# Nanobody design against an Oceanospirillales ArsR family regulator

## The starting interface

The target was an ArsR family transcriptional regulator from Oceanospirillales, possibly just one domain of it. The binder was a 113-residue nanobody, numbered here sequentially rather than by an antibody scheme. All structures and binding effects below were computed, and none has been tested experimentally.

Target sequence: MNTHQLAKAFKALSNENRLAIYLEILRHREGLLKPDAPQCGGGCMLADIISSLNIGAPTVSHHMKELINADLIEVEKQGKFLLCRINADTQLELEQFFSLSGQIQLESELTPAR

Starting nanobody: QVQLQESGGGLVQPGGSLRLSCAASGTDADLFFAGWYRQAPGKERELVASILDDIGAAYAESVEGRFTISRDNVKNTLYLQMNSLKPEDTAMYYCRDYISDSWGQGTQVTVSS

Predicted starting complex, target first:
Amino acid sequence: MNTHQLAKAFKALSNENRLAIYLEILRHREGLLKPDAPQCGGGCMLADIISSLNIGAPTVSHHMKELINADLIEVEKQGKFLLCRINADTQLELEQFFSLSGQIQLESELTPAR
Amino acid sequence: QVQLQESGGGLVQPGGSLRLSCAASGTDADLFFAGWYRQAPGKERELVASILDDIGAAYAESVEGRFTISRDNVKNTLYLQMNSLKPEDTAMYYCRDYISDSWGQGTQVTVSS
Repeated sequence: MNTHQLAKAFKALSNENRLAIYLEILRHREGLLKPDAPQCGGGCMLADIISSLNIGAPTVSHHMKELINADLIEVEKQGKFLLCRINADTQLELEQFFSLSGQIQLESELTPAR
Repeated sequence: QVQLQESGGGLVQPGGSLRLSCAASGTDADLFFAGWYRQAPGKERELVASILDDIGAAYAESVEGRFTISRDNVKNTLYLQMNSLKPEDTAMYYCRDYISDSWGQGTQVTVSS
């Protein structure tokens, strides 16, 4: 990821409610959007988030769009269901970003410091 | 609370078309994550189509290519455009808002042969 893409991802995660939504999706292998799953119909995690964060449905929709626009989550069709998942490529690139000190240190060993 | 009202059902010949509407009212009623279900006599209620805002839609195999789900967020209205209707599509059709877990009362679609 370039600096612009990194900043977009961090901006999307900087909101406490968006971060909470992202973390809930990360905890579940299937997304929020499997409406006929037993007990919860795909809406349970959204209902739990709304209840615990005291946020309304229009606000959740806005937050999900921000996460999608930053490539942090993705929605895909699976048969008659919509699934929501963490974008694994973005997650990996963010992990690698926080490892930059190791990469910078390796580059310094190849290019002697002055 | 959210209240849902379906309309647009009726009697139609095979090959015909109908457009169902589901109007949402109440606090925070916007249908951004919603779906259409149907229940034929003697059968269980089944998911026909679902939509997540302007992000995506999914369909049961039996209706894919013939039915289109859509949403108007200005009117807070969910639609189901049903084309190439078959006698097998005869059922009571219900809308559901997944966020509030609310259901409409249903609208009857009858495809006569």

In the starting model, CDR1 residues F32 and F33 lay against target A57/S61 and L33/L46, respectively. In CDR2, L52 and I55 shared target V75, D53 formed a hydrogen bond to target S61 and a salt bridge to K65, and A58 rested on target K77, K80, F81 and L82. From CDR3, Y98 met target P35, and I99 met target L46, I50 and A57. The framework added a salt bridge from E64 to target K77.

Each design was built on and compared with the template, meaning the best design up to that point. Mutations always refer to the nanobody.

## CDR2 and CDR3 along the target's strands and loops

S50→K/D54→F/Y98→F sharply reduced predicted binding. In CDR2, S50 had grazed target K80 and L82, and D54 had grazed K65, while Y98 lay on target P35. The variant could not be placed reliably. Adding a positive charge and removing a negative one near target lysines may have been unfavorable.

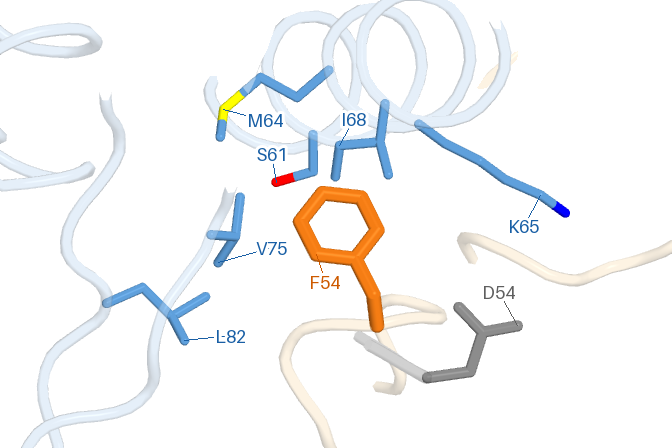
D54→F beside target S61, M64, K65 and I68, with the old side chain gray, the new one orange and target residues blue. Only one of the repeated predictions is pictured each time, with dashes for its possible hydrogen bonds; the text goes by what most predictions agree on, which may be fewer bonds.

D53→T/A58→S/Y59→E was a poorer predicted binder. T53 kept none of the aspartate's contacts with target S61 and K65, S58 lost target F81, and position 59 stayed marginal. The pose also moved. Losing the salt bridge was a plausible cost, since threonine cannot pair charges with lysine.

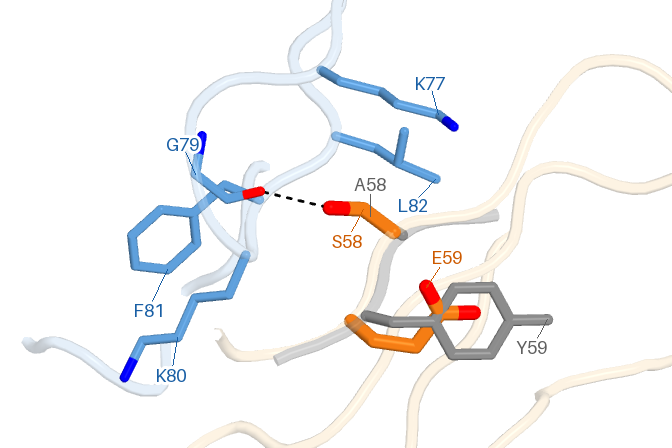
A58→S and Y59→E near target K77, G79, K80, F81 and L82.

L52→I/A58→S/Y98→E was computed to be very unfavorable, and its pose was uncertain. The original residues had all made packing contacts: L52 with target L33 and V75, A58 around target L82, and Y98 with target P35. Serine and glutamate may have been too polar for those surfaces.

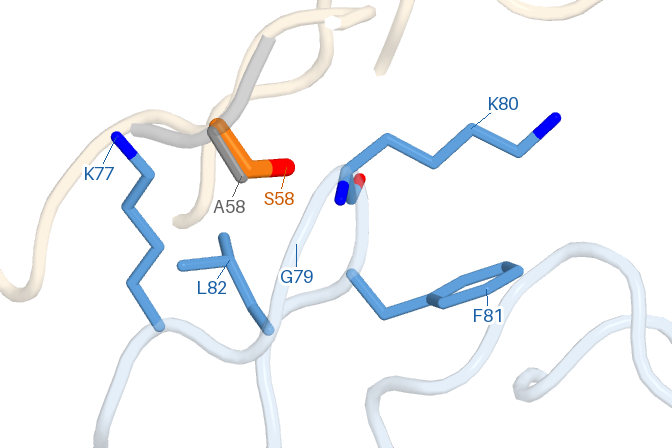
A58→S, overlaid on the template's pose, with target K77, K80, F81 and L82.

With G56→A/S100→A, predicted binding improved. The new methyl group at CDR2 position 56 packed on target L82, which glycine had only brushed, and A100 in CDR3 came lightly against target A57. Nanobody D30 gained a hydrogen bond to target S61 as D53 lost its own, and F33 reached target L82. Better coverage of that leucine may explain the gain. This design became the template.

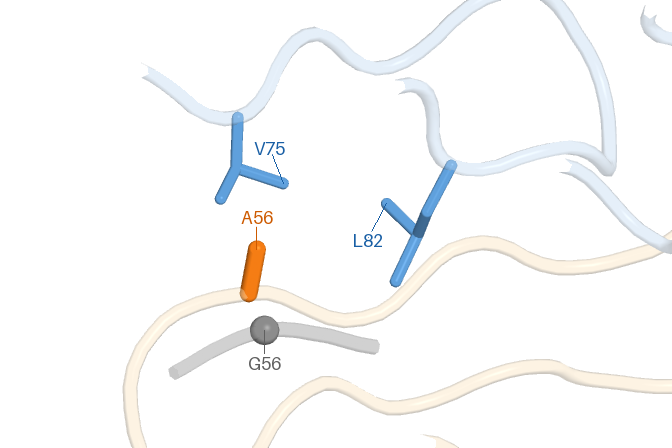
G56→A next to target V75 and L82.

L52→F/D101→N was predicted to weaken binding. F52 extended the leucine's contact with target V75 to M64 and I68, while N101 in CDR3 lost a faint contact with target A47. The contacts did not explain the result, and the effects of the ring and the lost charge could not be separated.

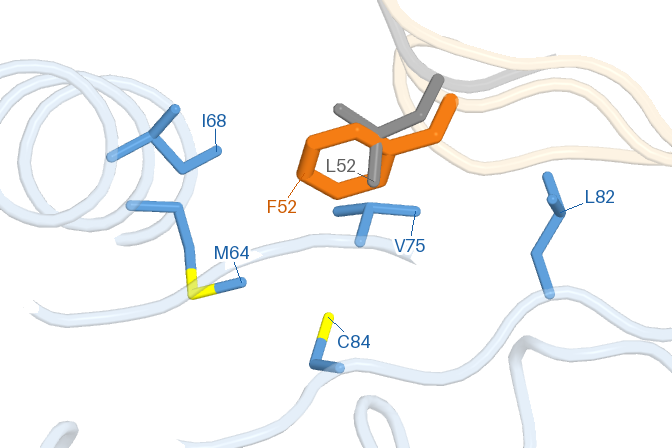
L52→F among target M64, I68, V75, L82 and C84.

## CDR1 and its neighbors at the center of the site

F33→V/A58→W/I99→S was expected to be a much weaker binder. No dependable pose emerged. F33 had covered target G42, G43 and L82, and I99 had covered target A57, V60 and S61. Shrinking both probably removed useful nonpolar surface, while tryptophan may have crowded the spot where A58 met target K77, K80 and L82.

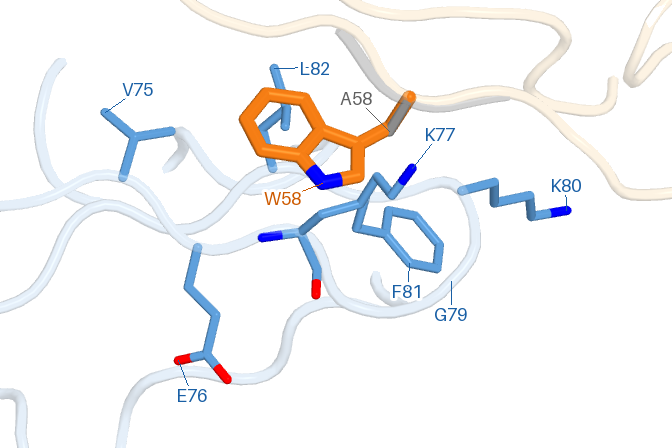
A58→W, superimposed on the template's pose, near target K77, K80, F81 and L82.

D28→I/F33→Y/A57→T was a better predicted binder. Y33 hydrogen-bonded to the backbone of target G41 and L82 and packed on M64, L82 and C84. T57 made a backbone hydrogen bond to target K77, and nanobody S50 gained a bond to the target K80 backbone. I28, like the aspartate, only skimmed target A57 and P58. Tyrosine's added hydroxyl was a likely contributor, though it was not tested alone. All three mutations entered the template.

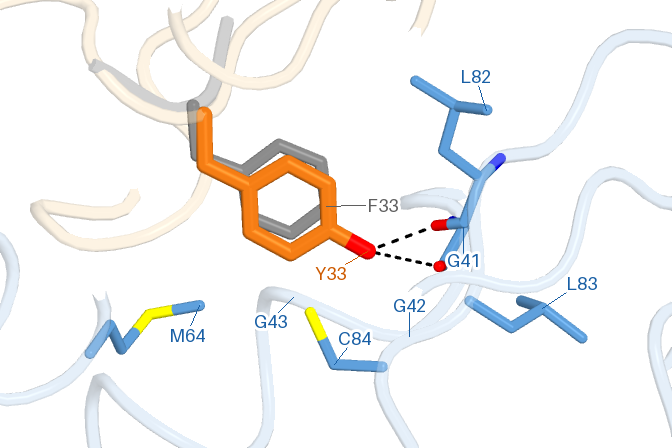
F33→Y with target G41, G42, G43, M64, L82 and C84.

F32→L/I51→F/Y98→F reduced predicted binding. L32 still touched target S61 but no longer reached K65, suggesting that leucine covered this helix less well than phenylalanine. Position 51 remained at the fringe of target L82, and the ring at 98 moved from target C40 to P35.

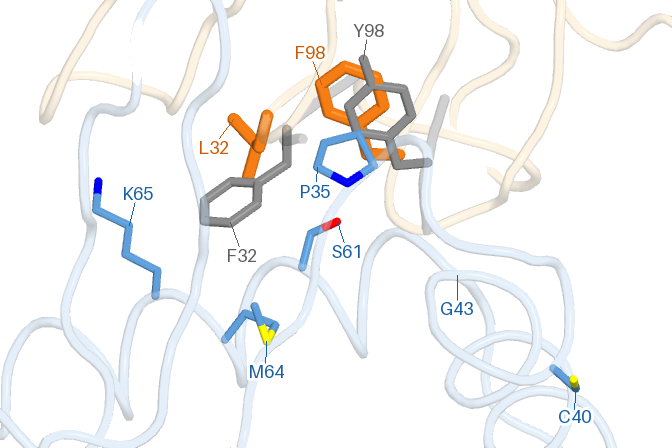
Y98→F and F32→L with target P35, C40, S61 and K65.

For D30→S/S50→T/L52→R, predicted binding fell steeply. The variant had no trustworthy pose. D30 and S50 had supplied hydrogen bonds to target S61 and the K80 backbone, and L52 had sat on target I68 and V75. A charged arginine seems ill suited to that hydrophobic patch.

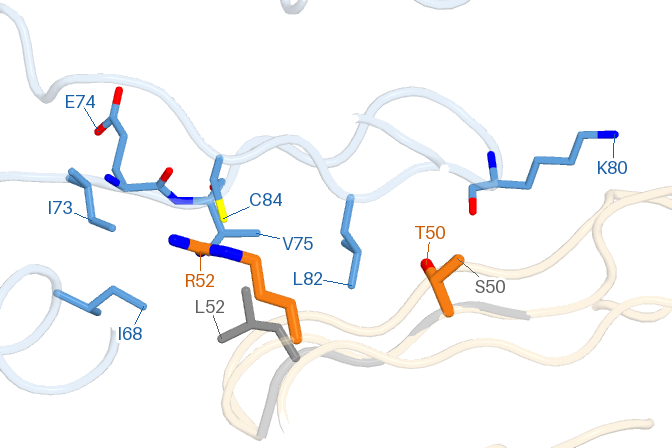
L52→R and S50→T, laid onto the template's pose, near target I68, V75, K80 and L82.

D30→S/F32→W/R96→F was computed to be unfavorable. S30 lost the aspartate's contacts with target P58 and S61. W32 lay on target A57, P58 and S61 and left K65, while F96 in CDR3 packed on target Q39. Nanobody Y33 also lost its hold on target L82 and C84, a loss that may have outweighed the new packing.

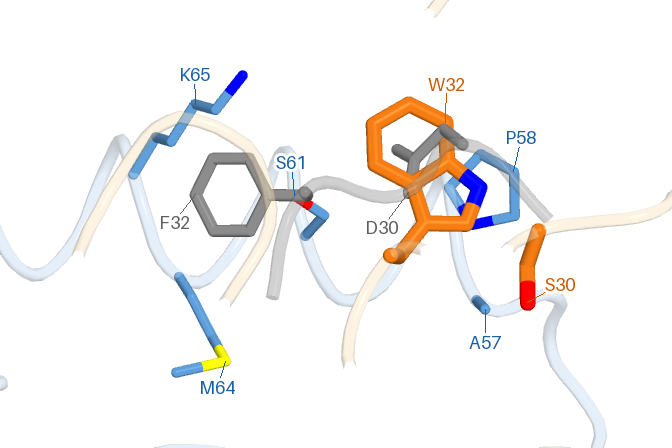
F32→W and D30→S along target A57, P58, S61 and K65.

F32→M/D53→Y/A58→S was a far poorer predicted binder, with no settled placement. The mutations removed the ring lying on target S61 and K65, the carboxylate paired with K65, and the nonpolar side chain beside target L82. Every design with serine at 58 had fared worse, but always alongside other mutations.

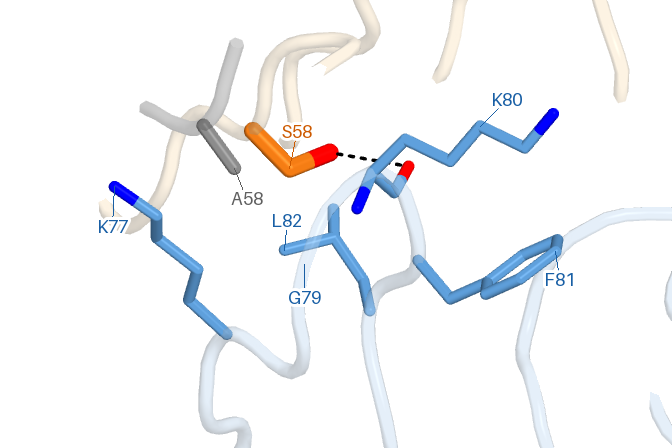
A58→S beside target K77, G79, K80, F81 and L82.

D30→E/Y33→Q/S50→N was expected to be a weaker binder. E30 kept target P58 but lost the hydrogen bond to S61, and N50 kept target L82 but lost the bond to the K80 backbone. Q33 only brushed target M45, L46 and L82, replacing neither the tyrosine's packing nor its backbone bonds. Polarity alone apparently could not stand in for the original shapes.

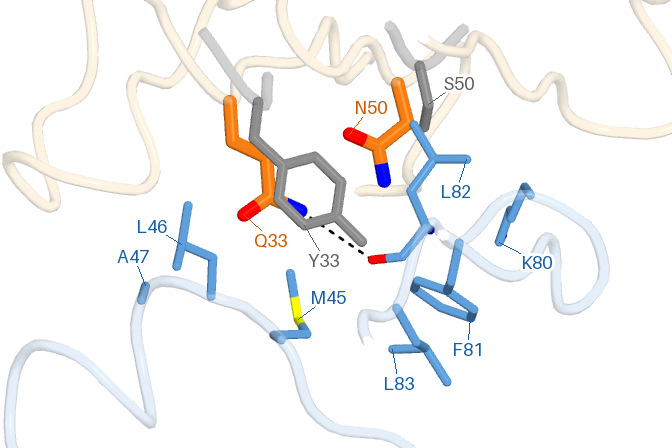
Y33→Q and S50→N near target M45, L46, K80 and L82.

## CDR1 and CDR2 between the helices and strands

F32→Y/L52→F/Y59→F was predicted to strengthen binding. The pose shifted, with Y32 leaving target K65 to lie along A57, P58 and S61, and F52 trading target I68 and V75 for L46, S61 and M64. F59 stayed peripheral. Nanobody Y33 now hydrogen-bonded to the backbone of target L33 in place of L82, and D30 lost its contacts. F52 had earlier appeared in a poorer design, so its value may depend on the pose and its neighbors. This design was adopted as the template.

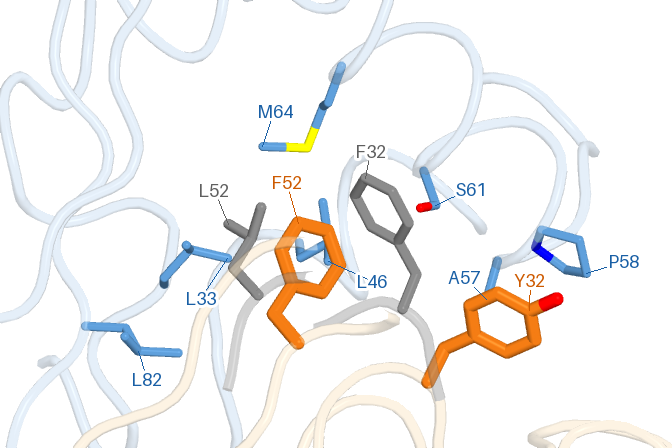
L52→F and F32→Y with target L46, A57, P58, S61 and M64.

I51→Q/F59→M greatly reduced predicted binding. Neither CDR2 position had much direct contact: Q51 lost a light touch on target L82, and M59 remained marginal near target G79. However, nanobody Y32, Y33 and F52 lost target A57, C44 and L46, respectively. The original side chains may have supported the loop's shape.

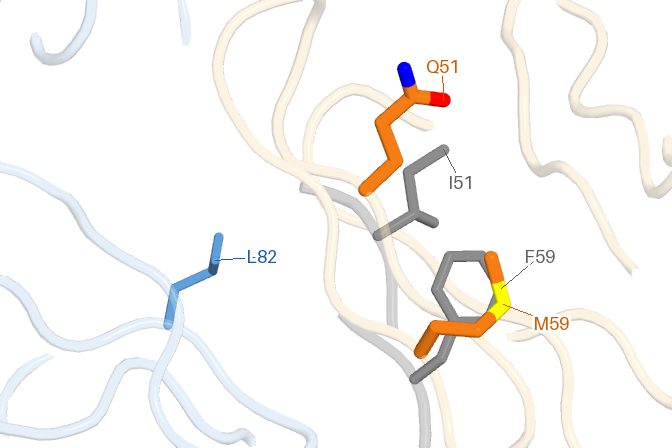
F59→M and I51→Q with target L82.

Y33→D/D53→M/D54→E was computed to be strongly unfavorable. Its pose could not be established. Y33 had packed on target L33, C44 and L82, a largely nonpolar setting unlikely to suit aspartate. D53 and D54 had both formed salt bridges with target K65, which methionine cannot do and glutamate could do only with altered geometry.

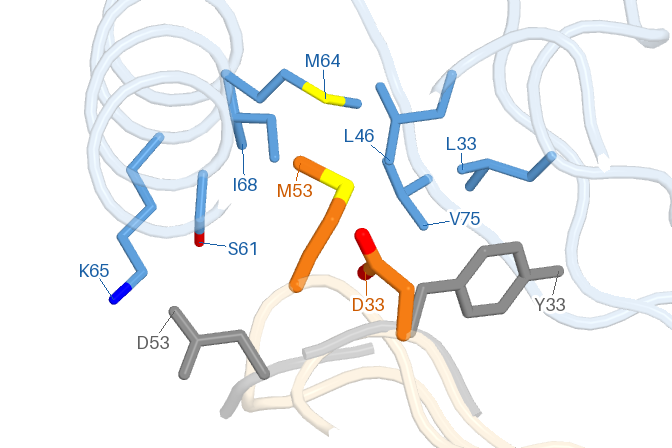
Y33→D and D53→M, overlaid on the template's pose, near target L33, L46, S61 and K65.

## The margins of the interface

With A34→V/T57→A/F59→Y, the design was expected to be a much weaker binder. CDR1 position 34 made no lasting contact before or after, and positions 57 and 59 stayed marginal, so their own contacts did not explain the drop. Nanobody A56 lost target L82 and Y33 lost target C44, hinting at an indirect effect on the loops.

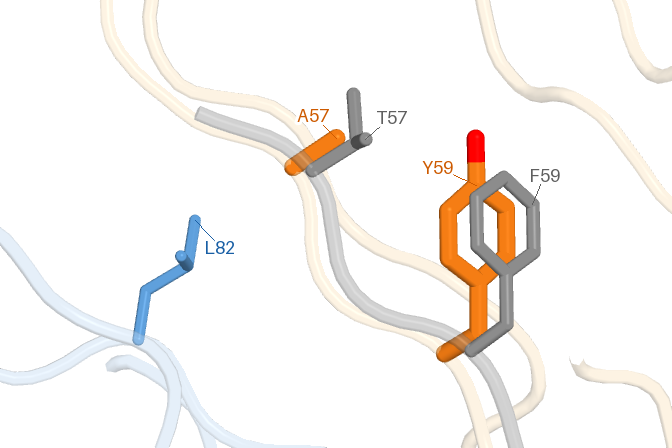
T57→A and F59→Y with target L82.

T57→E/Y98→V was predicted to weaken binding severely, and the model gave no reliable pose. T57 had lightly touched target K77 and L82, and Y98 had rested on target P35. Valine lacks a flat ring to lay against proline, which may have mattered, as may the new charge at 57.

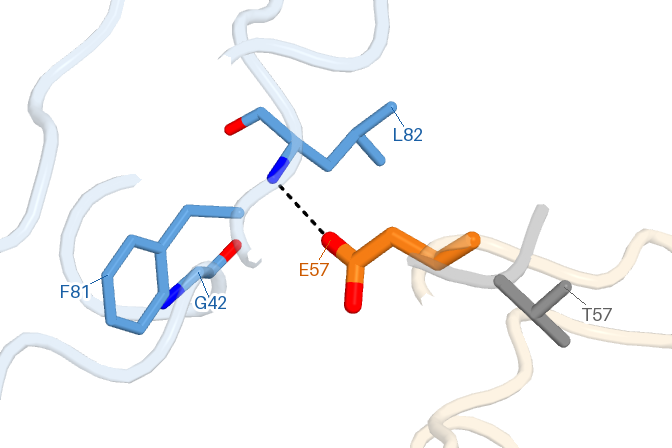
T57→E near target G42, F81 and L82.

## What the target favors

The best design carried D28→I/F32→Y/F33→Y/L52→F/G56→A/A57→T/Y59→F/S100→A. It was a far better predicted binder than the starting nanobody, and its interface was modeled with confidence.

Final nanobody: QVQLQESGGGLVQPGGSLRLSCAASGTIADLYYAGWYRQAPGKERELVASIFDDIATAFAESVEGRFTISRDNVKNTLYLQMNSLKPEDTAMYYCRDYIADSWGQGTQVTVSS

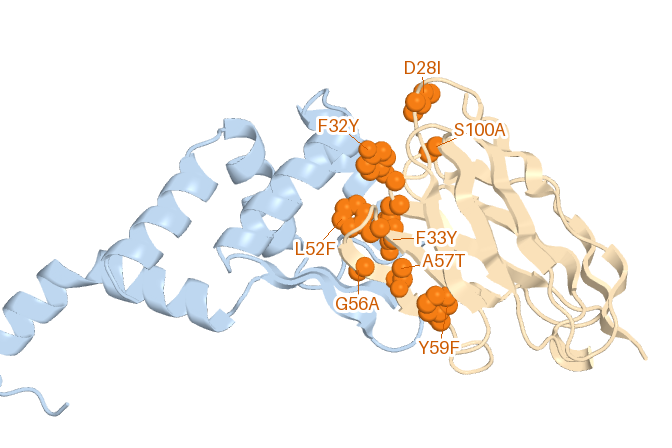
The final complex, with the target pale blue, the nanobody pale orange and side chains that differ from the start as orange spheres.

The predictions favored an aromatic center. Nanobody Y32 lay along target A57, P58 and S61, and F52 met target L46, S61 and M64. Y33 combined packing on target L33, C44 and L82 with a backbone hydrogen bond.

Around it, they favored alanines at 56 and 58 against target L82, and isoleucines at 55, against target I68 and V75, and at 99, against target L46, A47 and I50. Y98 covered target P35. Charges were complementary: nanobody D53 and D54 paired with target K65, E64 with target K77, and R96 with target D36.

The predictions disfavored designs that put valine, glutamine or aspartate at 33, arginine at 52, or serine or tryptophan at 58, as well as those replacing S50, D53 or Y98. Positions with little contact, such as 51, 57 and 59, could not be assumed free to vary. Because mutations always came in groups, these preferences are inferences about combinations rather than established effects of single residues.